Side-chain choices in an antibody against an Azospirillum DUF2783 protein

The target, a DUF2783 domain-containing protein from Azospirillum: MTDNLPARVAALELLVEQLIYERVMMTDSPDTAVRTAMGMLTQMASERPGVPPAAVGALADVLAQVMMRLEESR

The starting antibody Fv, with heavy-chain and light-chain variable domains: VH: EVQLVQSGAEVKKPGASVKVSCKASGYTFTLYFMHWVRQAPGQGLEWIGGIFPIVGKTFYRRKFQGRVTMTADTSTSTVYMELSSLRSEDTAVYYCARQFITEYYFDYWGQGTLVTVSS VL: DVQVTQSPSSLSASVGDRVTITCRSSESLRYSDGKNRLSWYLHKPGKAPQLLIYEASTRASGVPDRFSGSGSGTDFTLTISSLQPEDFATYYCQQSLFLKSTFGQGTKVEIK

The predicted pose of the binder on its target:
Amino acid sequence: MTDNLPARVAALELLVEQLIYERVMMTDSPDTAVRTAMGMLTQMASERPGVPPAAVGALADVLAQVMMRLEESR
Amino acid sequence: EVQLVQSGAEVKKPGASVKVSCKASGYTFTLYFMHWVRQAPGQGLEWIGGIFPIVGKTFYRRKFQGRVTMTADTSTSTVYMELSSLRSEDTAVYYCARQFITEYYFDYWGQGTLVTVSS
Amino acid sequence: DVQVTQSPSSLSASVGDRVTITCRSSESLRYSDGKNRLSWYLHKPGKAPQLLIYEASTRASGVPDRFSGSGSGTDFTLTISSLQPEDFATYYCQQSLFLKSTFGQGTKVEIK
């Protein structure tokens, strides 16, 4: 029986972070792109029923990691 | 109407800490960075650092790294700045200022908080 | 760290004068989207700073036409075309290229 759900979630979060990073690097302004995504997440969470607050927080944390990664790479 | 209302003046002795608050109203708190800027007597504006309240991430000027802590409470729309190991040269008016997350300027400022450090 | 330096540190002028203040950055403030991440602020004793210009040349809401900004890259200018009594203040440029910001040392505009 494989009981490694926390490890699998961590791997998926790292993959999502990397995919978002690569996507924003394709834009003219990567830092503005990730900030816009954060604003849209906030807006969507307040308007869309059934979105758990913990899920919004987890995605916000991933977007914040992309933001900090961009700051560090300059 | 946008408001940034800061806590009252403080008098501290060298070596103490001070915690200044900035309460926001009239806008969506989590869509803005909050920054802290100070002005010592006879000096210009000095940026201290900022915080992104939605996730609590902070970024500080190197000079203040290790002495400053910024926190945010989204339930009260309030940002705090704590400065430790105070010296006389930390005597200044401390301002909070907001920045919309996709813009690159400070569009609204608090009224300022005088912090006096004297023996 | 990105540094910005203003010139002059102070000046004396009369009402109606044209005033020019310069700001020079240690690195280009023109980001990959073509916008310059440079702002100008007005500050009077006992009052909060007030945004005048952002993106080098865009006037903030409610700022009179006599204030204009120009420049790109590393060299920027704030111009007050006809100084008014309420314009005697200290002016600051600010770089905000990324998350961390820096202010110029300020230019005090005094009545002659």
């Amino acid at each position: 029986m494989t009981d490694n759900l926390p490890a699998r979630v961590a791997a998926l979060e790292l993959l999502v972070e990397q995919l978002i990073y690569e996507r924003v690097m394709m834009t003219d302004s990567p830092d503005t792109a990730v900030r816009t995504a954060m604003g849209m997440l906030t807006q969507m969470a307040s308007e869309r029923p059934g979105v758990p607050p913990a899920a919004v927080g987890a995605l916000a944390d991933v977007l914040a990691q992309v933001m900090m990664r961009l700051e560090e790479s300059r | 109407e946008v408001q940034l209302v800061q806590s009252g003046a403080e008098v501290k002795k060298p070596g103490a800490s001070v915690k200044v608050s900035c309460k926001a109203s009239g806008y969506t708190f989590t869509l803005y960075f909050m920054h802290w800027v100070r002005q010592a007597p006879g000096q210009g504006l000095e940026w201290i650092g900022g915080i992104f309240p939605i996730v609590g991430k902070t970024f500080y000027r190197r000079k203040f790294q290790g002495r400053v802590t910024m926190t945010a409470d989204t339930s009260t729309s309030t940002v705090y700045m704590e400065l430790s190991s105070l010296r006389s040269e930390d005597t200044a008016v401390y301002y909070c200022a907001r920045q919309f997350i996709t813009e690159y300027y400070f569009d609204y400022w608090g009224q300022g908080t005088l912090v006096t450090v004297s023996s | 760290d990105v540094q910005v330096t203003q010139s002059p540190s102070s000046l004396s002028a009369s009402v109606g004068d044209r005033v020019t203040i310069t700001c020079r950055s240690s690195e280009s403030l023109r980001y990959s989207d073509g916008k310059n991440r440079l702002s100008w602020y007005l500050h009077k004793p006992g009052k909060a700073p007030q945004l005048l210009i952002y993106e080098a040349s865009t006037r903030a809401s409610g700022v009179p036409d006599r204030f204009s900004g120009s420049g790109s890259g590393t060299d920027f200018t704030l111009t007050i075309s006809s100084l008014q009594p309420e314009d005697f203040a200290t002016y600051y440029c600010q770089q905000s290229l990324f998350l961390k910001s820096t202010f110029g040392q300020g230019t005090k505009v005094e009545i002659k």

The target site is mostly helical. One stretch runs from loop residues D28 and S29 through D31, T32 and R35 to M38 and T42. Another runs from V56 through A60, D61 and A64 to E71, followed by R74 in a loop. Numbering is sequential along each chain and follows no antibody scheme.

All structures and changes in binding here are predictions, not measurements. Each design makes one edit to the template, the best design so far, and is compared with it.

What does heavy-chain Y104S do in CDR-H3? This design is expected to be a much weaker binder. The tyrosine hydrogen-bonds to target D31 and T32 and rests against D31 and R35. With serine, the antibody cannot be placed reliably, perhaps because so short a side chain offers neither the reach nor the ring surface.

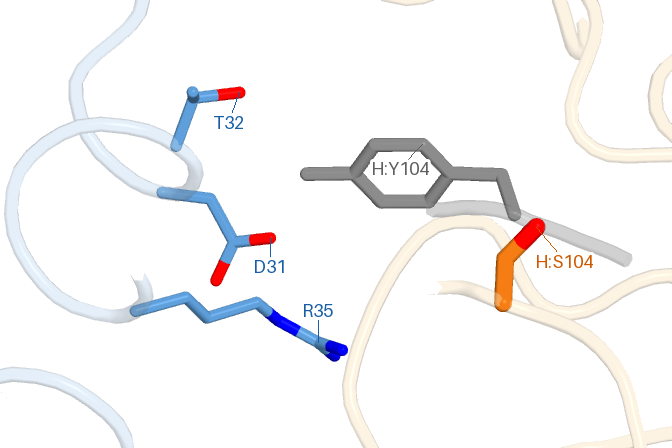
Heavy-chain Y104S with target D31, T32 and R35, showing the old side chain in gray, the new one in orange and target residues in blue. In every panel, a dashed line is a polar contact in that particular model; the text goes by what most predictions agree on, which may be fewer bonds.

How does light-chain F98Y fare in CDR-L3? It is expected to give a stronger binder, and becomes the template. Phenylalanine meets only target R74, whereas tyrosine also lies against D31, L70 and E71 and makes a backbone hydrogen bond with R35. The hydroxyl-bearing ring seems to suit this partly polar patch. Contacts shift elsewhere too, including a new salt bridge from heavy-chain K57 to target D61.

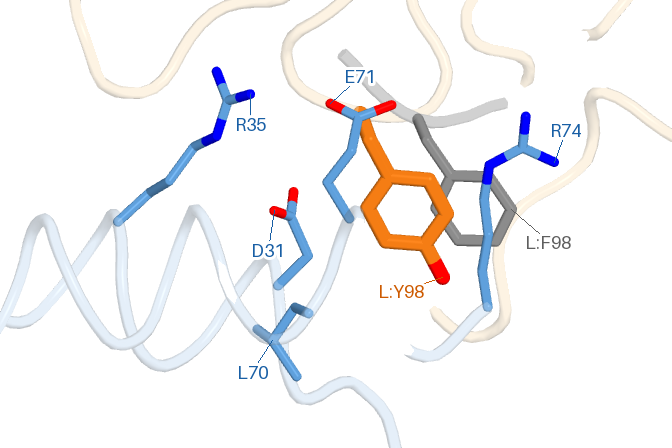
Light-chain F98Y with target D31, R35, L70, E71 and R74.

What follows from light-chain R37Y in CDR-L1? A weaker binder is expected. Arginine forms a salt bridge with target D31 and a hydrogen bond with T32, while the uncharged tyrosine finds no lasting partner. Losing that charge pair is a likely cause, though heavy-chain K57 also loses its bridge to target D61.

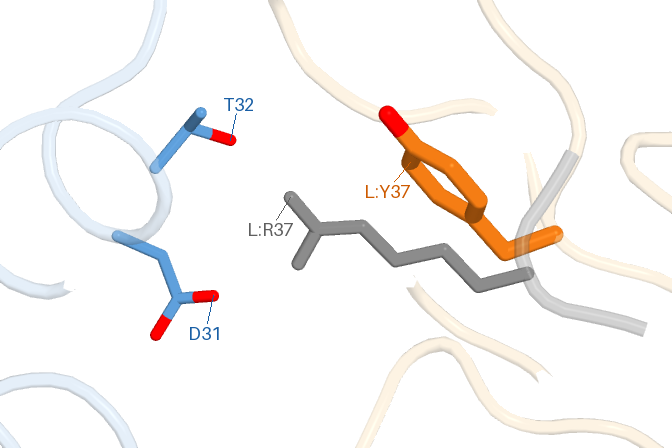
Light-chain R37Y with target D31 and T32.

What if the edit is heavy-chain Y104P? The result is expected to be a far weaker binder. Proline cannot reproduce tyrosine's hydrogen bond to target D31 or its broad face against R35, and it restricts the backbone. No dependable binding arrangement emerges to show which matters most.

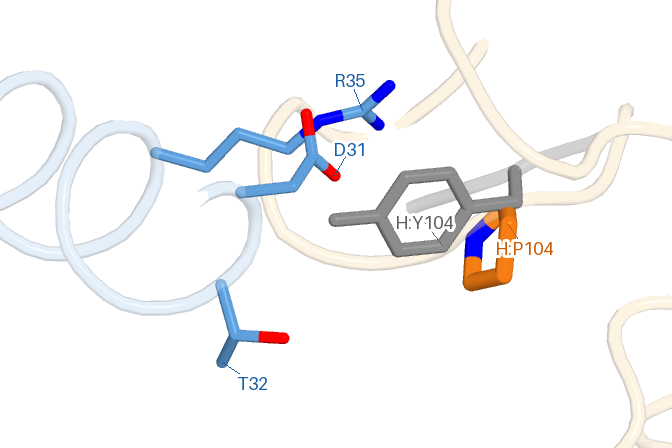
Heavy-chain Y104P with target D31, T32 and R35.

How does CDR-H3 take heavy-chain I101S? This design is expected to be a much weaker binder. Isoleucine sits against target M38 and G39 and makes a backbone hydrogen bond with R35. The serine design has no clear position on the target, suggesting that nonpolar bulk helps seat the loop.

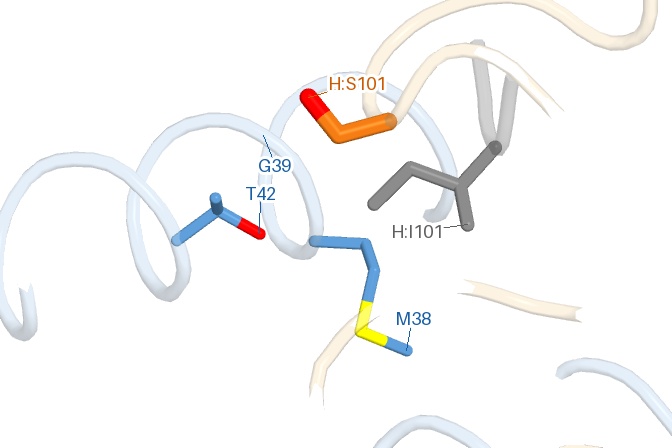
Heavy-chain I101S with target M38, G39 and T42.

What does light-chain R30L do in CDR-L1? The design is expected to be a stronger binder, so the template now carries both light-chain F98Y and R30L. Neither arginine nor leucine touches the target consistently, and the contacts do not explain the gain.

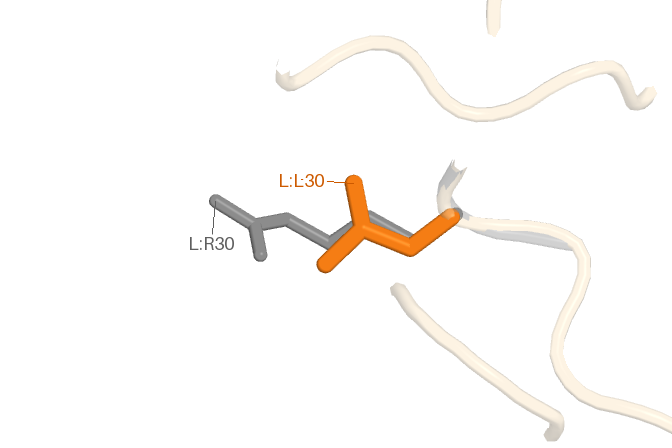
Light-chain R30L, with no target residue near enough to draw.

What comes of heavy-chain V55L in CDR-H2? A much weaker binder is expected. Leucine keeps valine's contacts with target A60 and D61 and adds G57, but neighbouring heavy-chain I54 loses target A60. The longer side chain may disturb the loop's close fit against this helix.

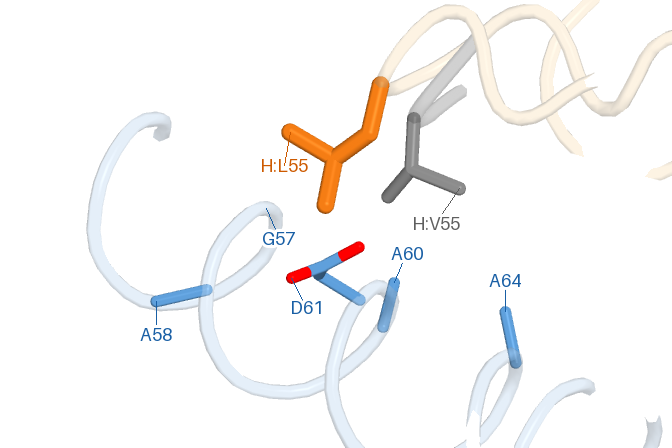
Heavy-chain V55L with target G57, A60, D61 and A64.

What about heavy-chain I101D? It is expected to make a far weaker binder. Isoleucine covers target M38 and G39, and with aspartate the complex cannot be modelled with confidence. A charge is probably costly to bury there, and both serine and aspartate point to a need for a hydrophobic side chain.

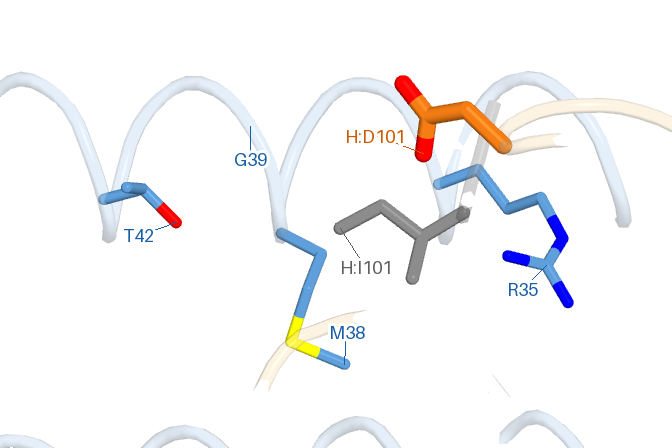
Heavy-chain I101D with target R35, M38, G39 and T42.

How does light-chain Y98R compare with the template? It is expected to be a weaker binder. Arginine still meets target E71 and R74 but gives up tyrosine's contacts with D31, R35 and L70. It also brings a positive charge close to target R74, which loses its salt bridge with light-chain E27. Repulsion and lost packing may both contribute.

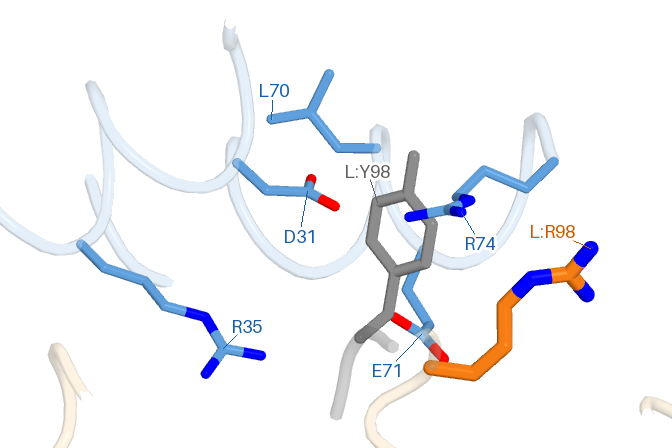
Light-chain Y98R with target D31, R35, L70, E71 and R74.

What is the effect of heavy-chain F52Y in CDR-H2? The design is expected to bind about as well, and the template keeps phenylalanine. Either ring leans on target M38, and the added hydroxyl appears to find no partner.

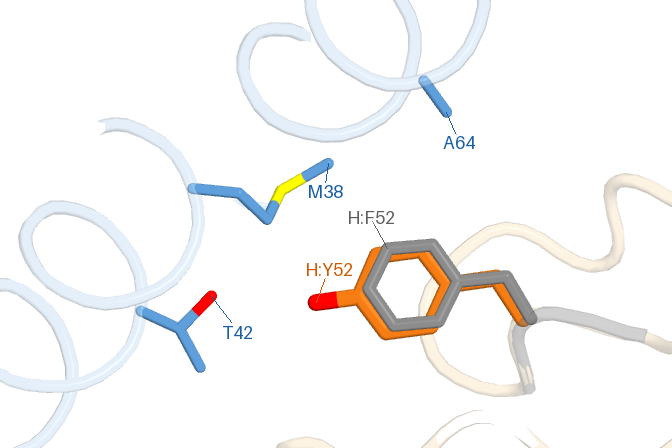
Heavy-chain F52Y with target M38, T42 and A64.

What happens with light-chain D33Y in CDR-L1? This is expected to be a much weaker binder. Aspartate makes a backbone hydrogen bond with target S29 and also hydrogen-bonds to T32, whereas tyrosine only grazes D28. The ring may be too large for this polar spot, and contacts shift as far away as heavy-chain K57, which loses its bridge to target D61.

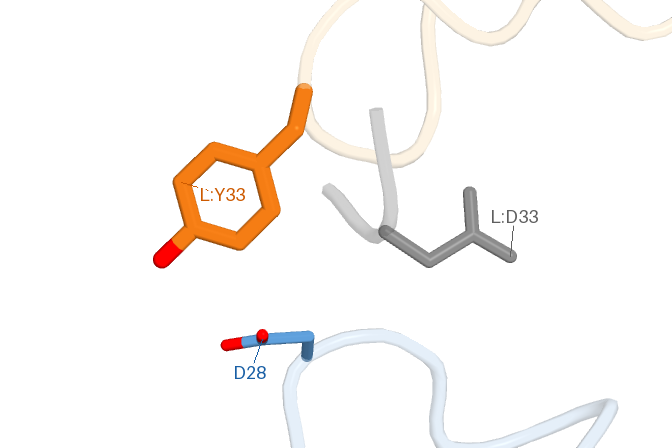
Light-chain D33Y with target D28, the old binder laid onto the new pose.

Where does heavy-chain Q99E in CDR-H3 lead? A far weaker binder is expected. Glutamine only brushes target R35, and glutamate forms a salt bridge with it. Among other shifts, however, heavy-chain Y104 switches its hydrogen bond from target D31 to T32, light-chain E27 loses its bridge to target R74, and light-chain Y98 leaves target L70. The rearrangement seems to cost more than the new charge pair supplies.

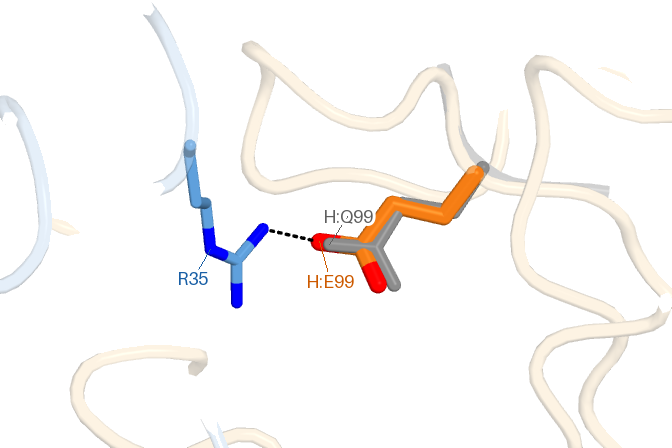
Heavy-chain Q99E with target R35.

How does light-chain S32Q fare in CDR-L1? It is expected to give a much weaker binder. Serine hydrogen-bonds to target S29 and the backbone of D28, while glutamine merely skims D28, S29 and P30. Although also polar, glutamine is probably too long to make the same bonds.

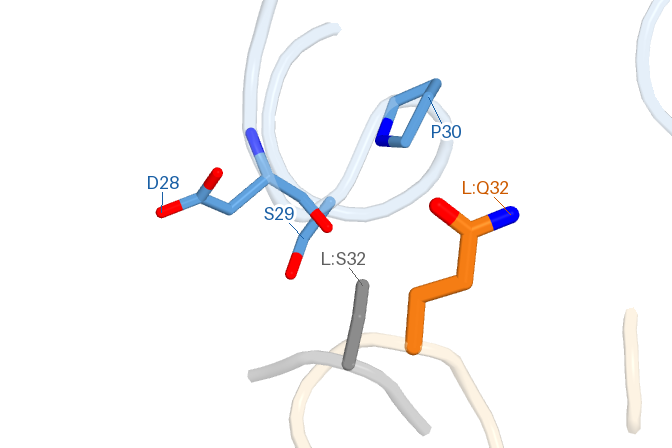
Light-chain S32Q with target D28, S29 and P30.

What does heavy-chain K57Y do in CDR-H2? The design is expected to be a far weaker binder. Lysine makes a salt bridge with target D61, hydrogen-bonds to Q65 and lies along A64 and M68. Tyrosine retains only A64, suggesting that this surface suits a flexible chain with a positive tip.

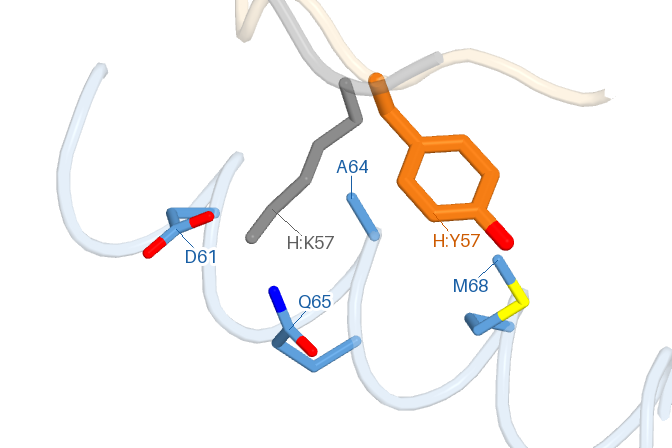
Heavy-chain K57Y with target D61, A64, Q65 and M68.

And heavy-chain Y104R? A much weaker binder is expected. Tyrosine bonds to target D31 and rests on R35, but the arginine design yields no trustworthy complex. Arginine might pair with target D31, yet it would also sit near the positive R35. Taken with serine and proline, it suggests that this position needs tyrosine's combination of ring and hydroxyl.

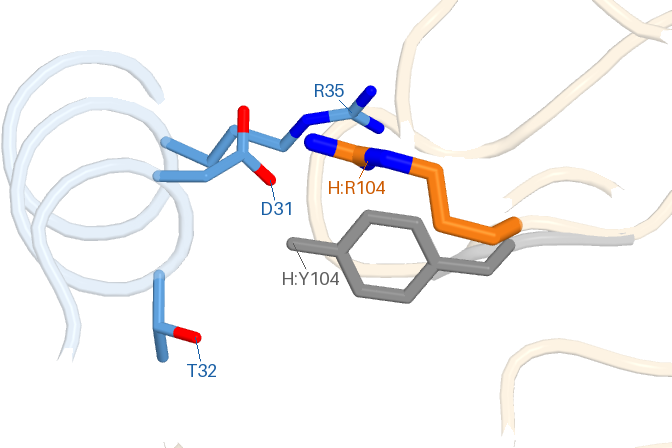
Heavy-chain Y104R, laid onto the earlier design's pose, with target D31, T32 and R35.

What results from light-chain L97N in CDR-L3? It is expected to produce a far weaker binder. Leucine has only glancing contact with target D31, as does asparagine with E71 and R74. The effect may be indirect, since light-chain Y31 loses its packing against target S29 and its bond to the D31 backbone, and heavy-chain K57 loses its bridge to target D61.

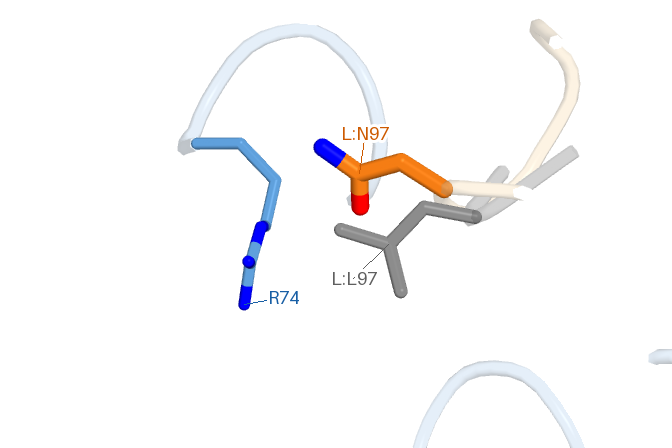
Light-chain L97N with target R74.

How does heavy-chain F100L play out in CDR-H3? This design is expected to be a stronger binder and becomes the template. Neither side chain keeps in contact with the target, and heavy-chain T102 stops resting on target R35, so the contacts leave the improvement unexplained.

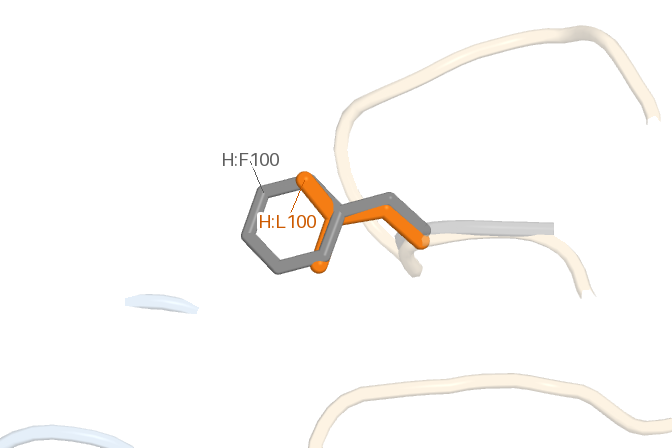
Heavy-chain F100L, with no target residue near enough to draw.

The best design in the series carries light-chain F98Y, light-chain R30L and heavy-chain F100L. It is expected to be a much stronger binder than the starting antibody, and its interface is predicted with moderate confidence.

Its sequence: VH: EVQLVQSGAEVKKPGASVKVSCKASGYTFTLYFMHWVRQAPGQGLEWIGGIFPIVGKTFYRRKFQGRVTMTADTSTSTVYMELSSLRSEDTAVYYCARQLITEYYFDYWGQGTLVTVSS VL: DVQVTQSPSSLSASVGDRVTITCRSSESLLYSDGKNRLSWYLHKPGKAPQLLIYEASTRASGVPDRFSGSGSGTDFTLTISSLQPEDFATYYCQQSLYLKSTFGQGTKVEIK

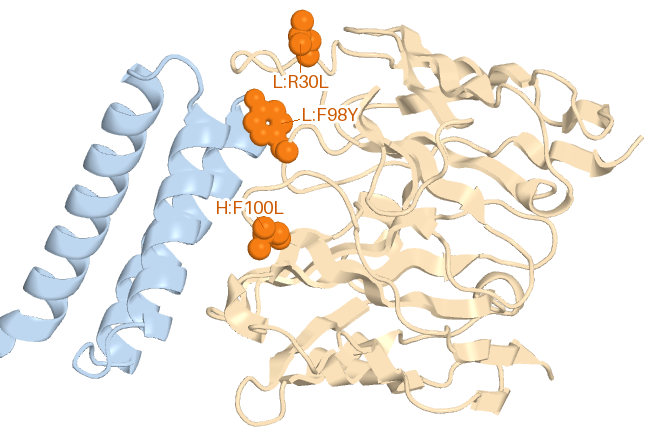
The whole final complex, with the target in pale blue, the binder in pale orange and the side chains that differ from the start as orange spheres.

Against this target, the predictions favor a polar network around its D28 to R35 stretch. That means tyrosine at heavy-chain 104, a positive arginine at light-chain 37, and short hydrogen-bonding residues at light-chain 32 and 33. Tyrosine at light-chain 98 links this patch to target L70, E71 and R74. Target M38 is best met by hydrophobic heavy-chain I101, with either phenylalanine or tyrosine at heavy-chain 52. Around target A60 and D61, the preference is for compact heavy-chain V55 and positive heavy-chain K57. Leucine is favored at light-chain 30, light-chain 97 and heavy-chain 100, despite little or no target contact.

The predictions argue against extra bulk at light-chain 32 and 33 or heavy-chain 55, small polar or acidic residues at heavy-chain 101, and a positive charge at light-chain 98 beside target R74. They also disfavor glutamate at heavy-chain 99, where a new salt bridge comes with the loss of contacts elsewhere.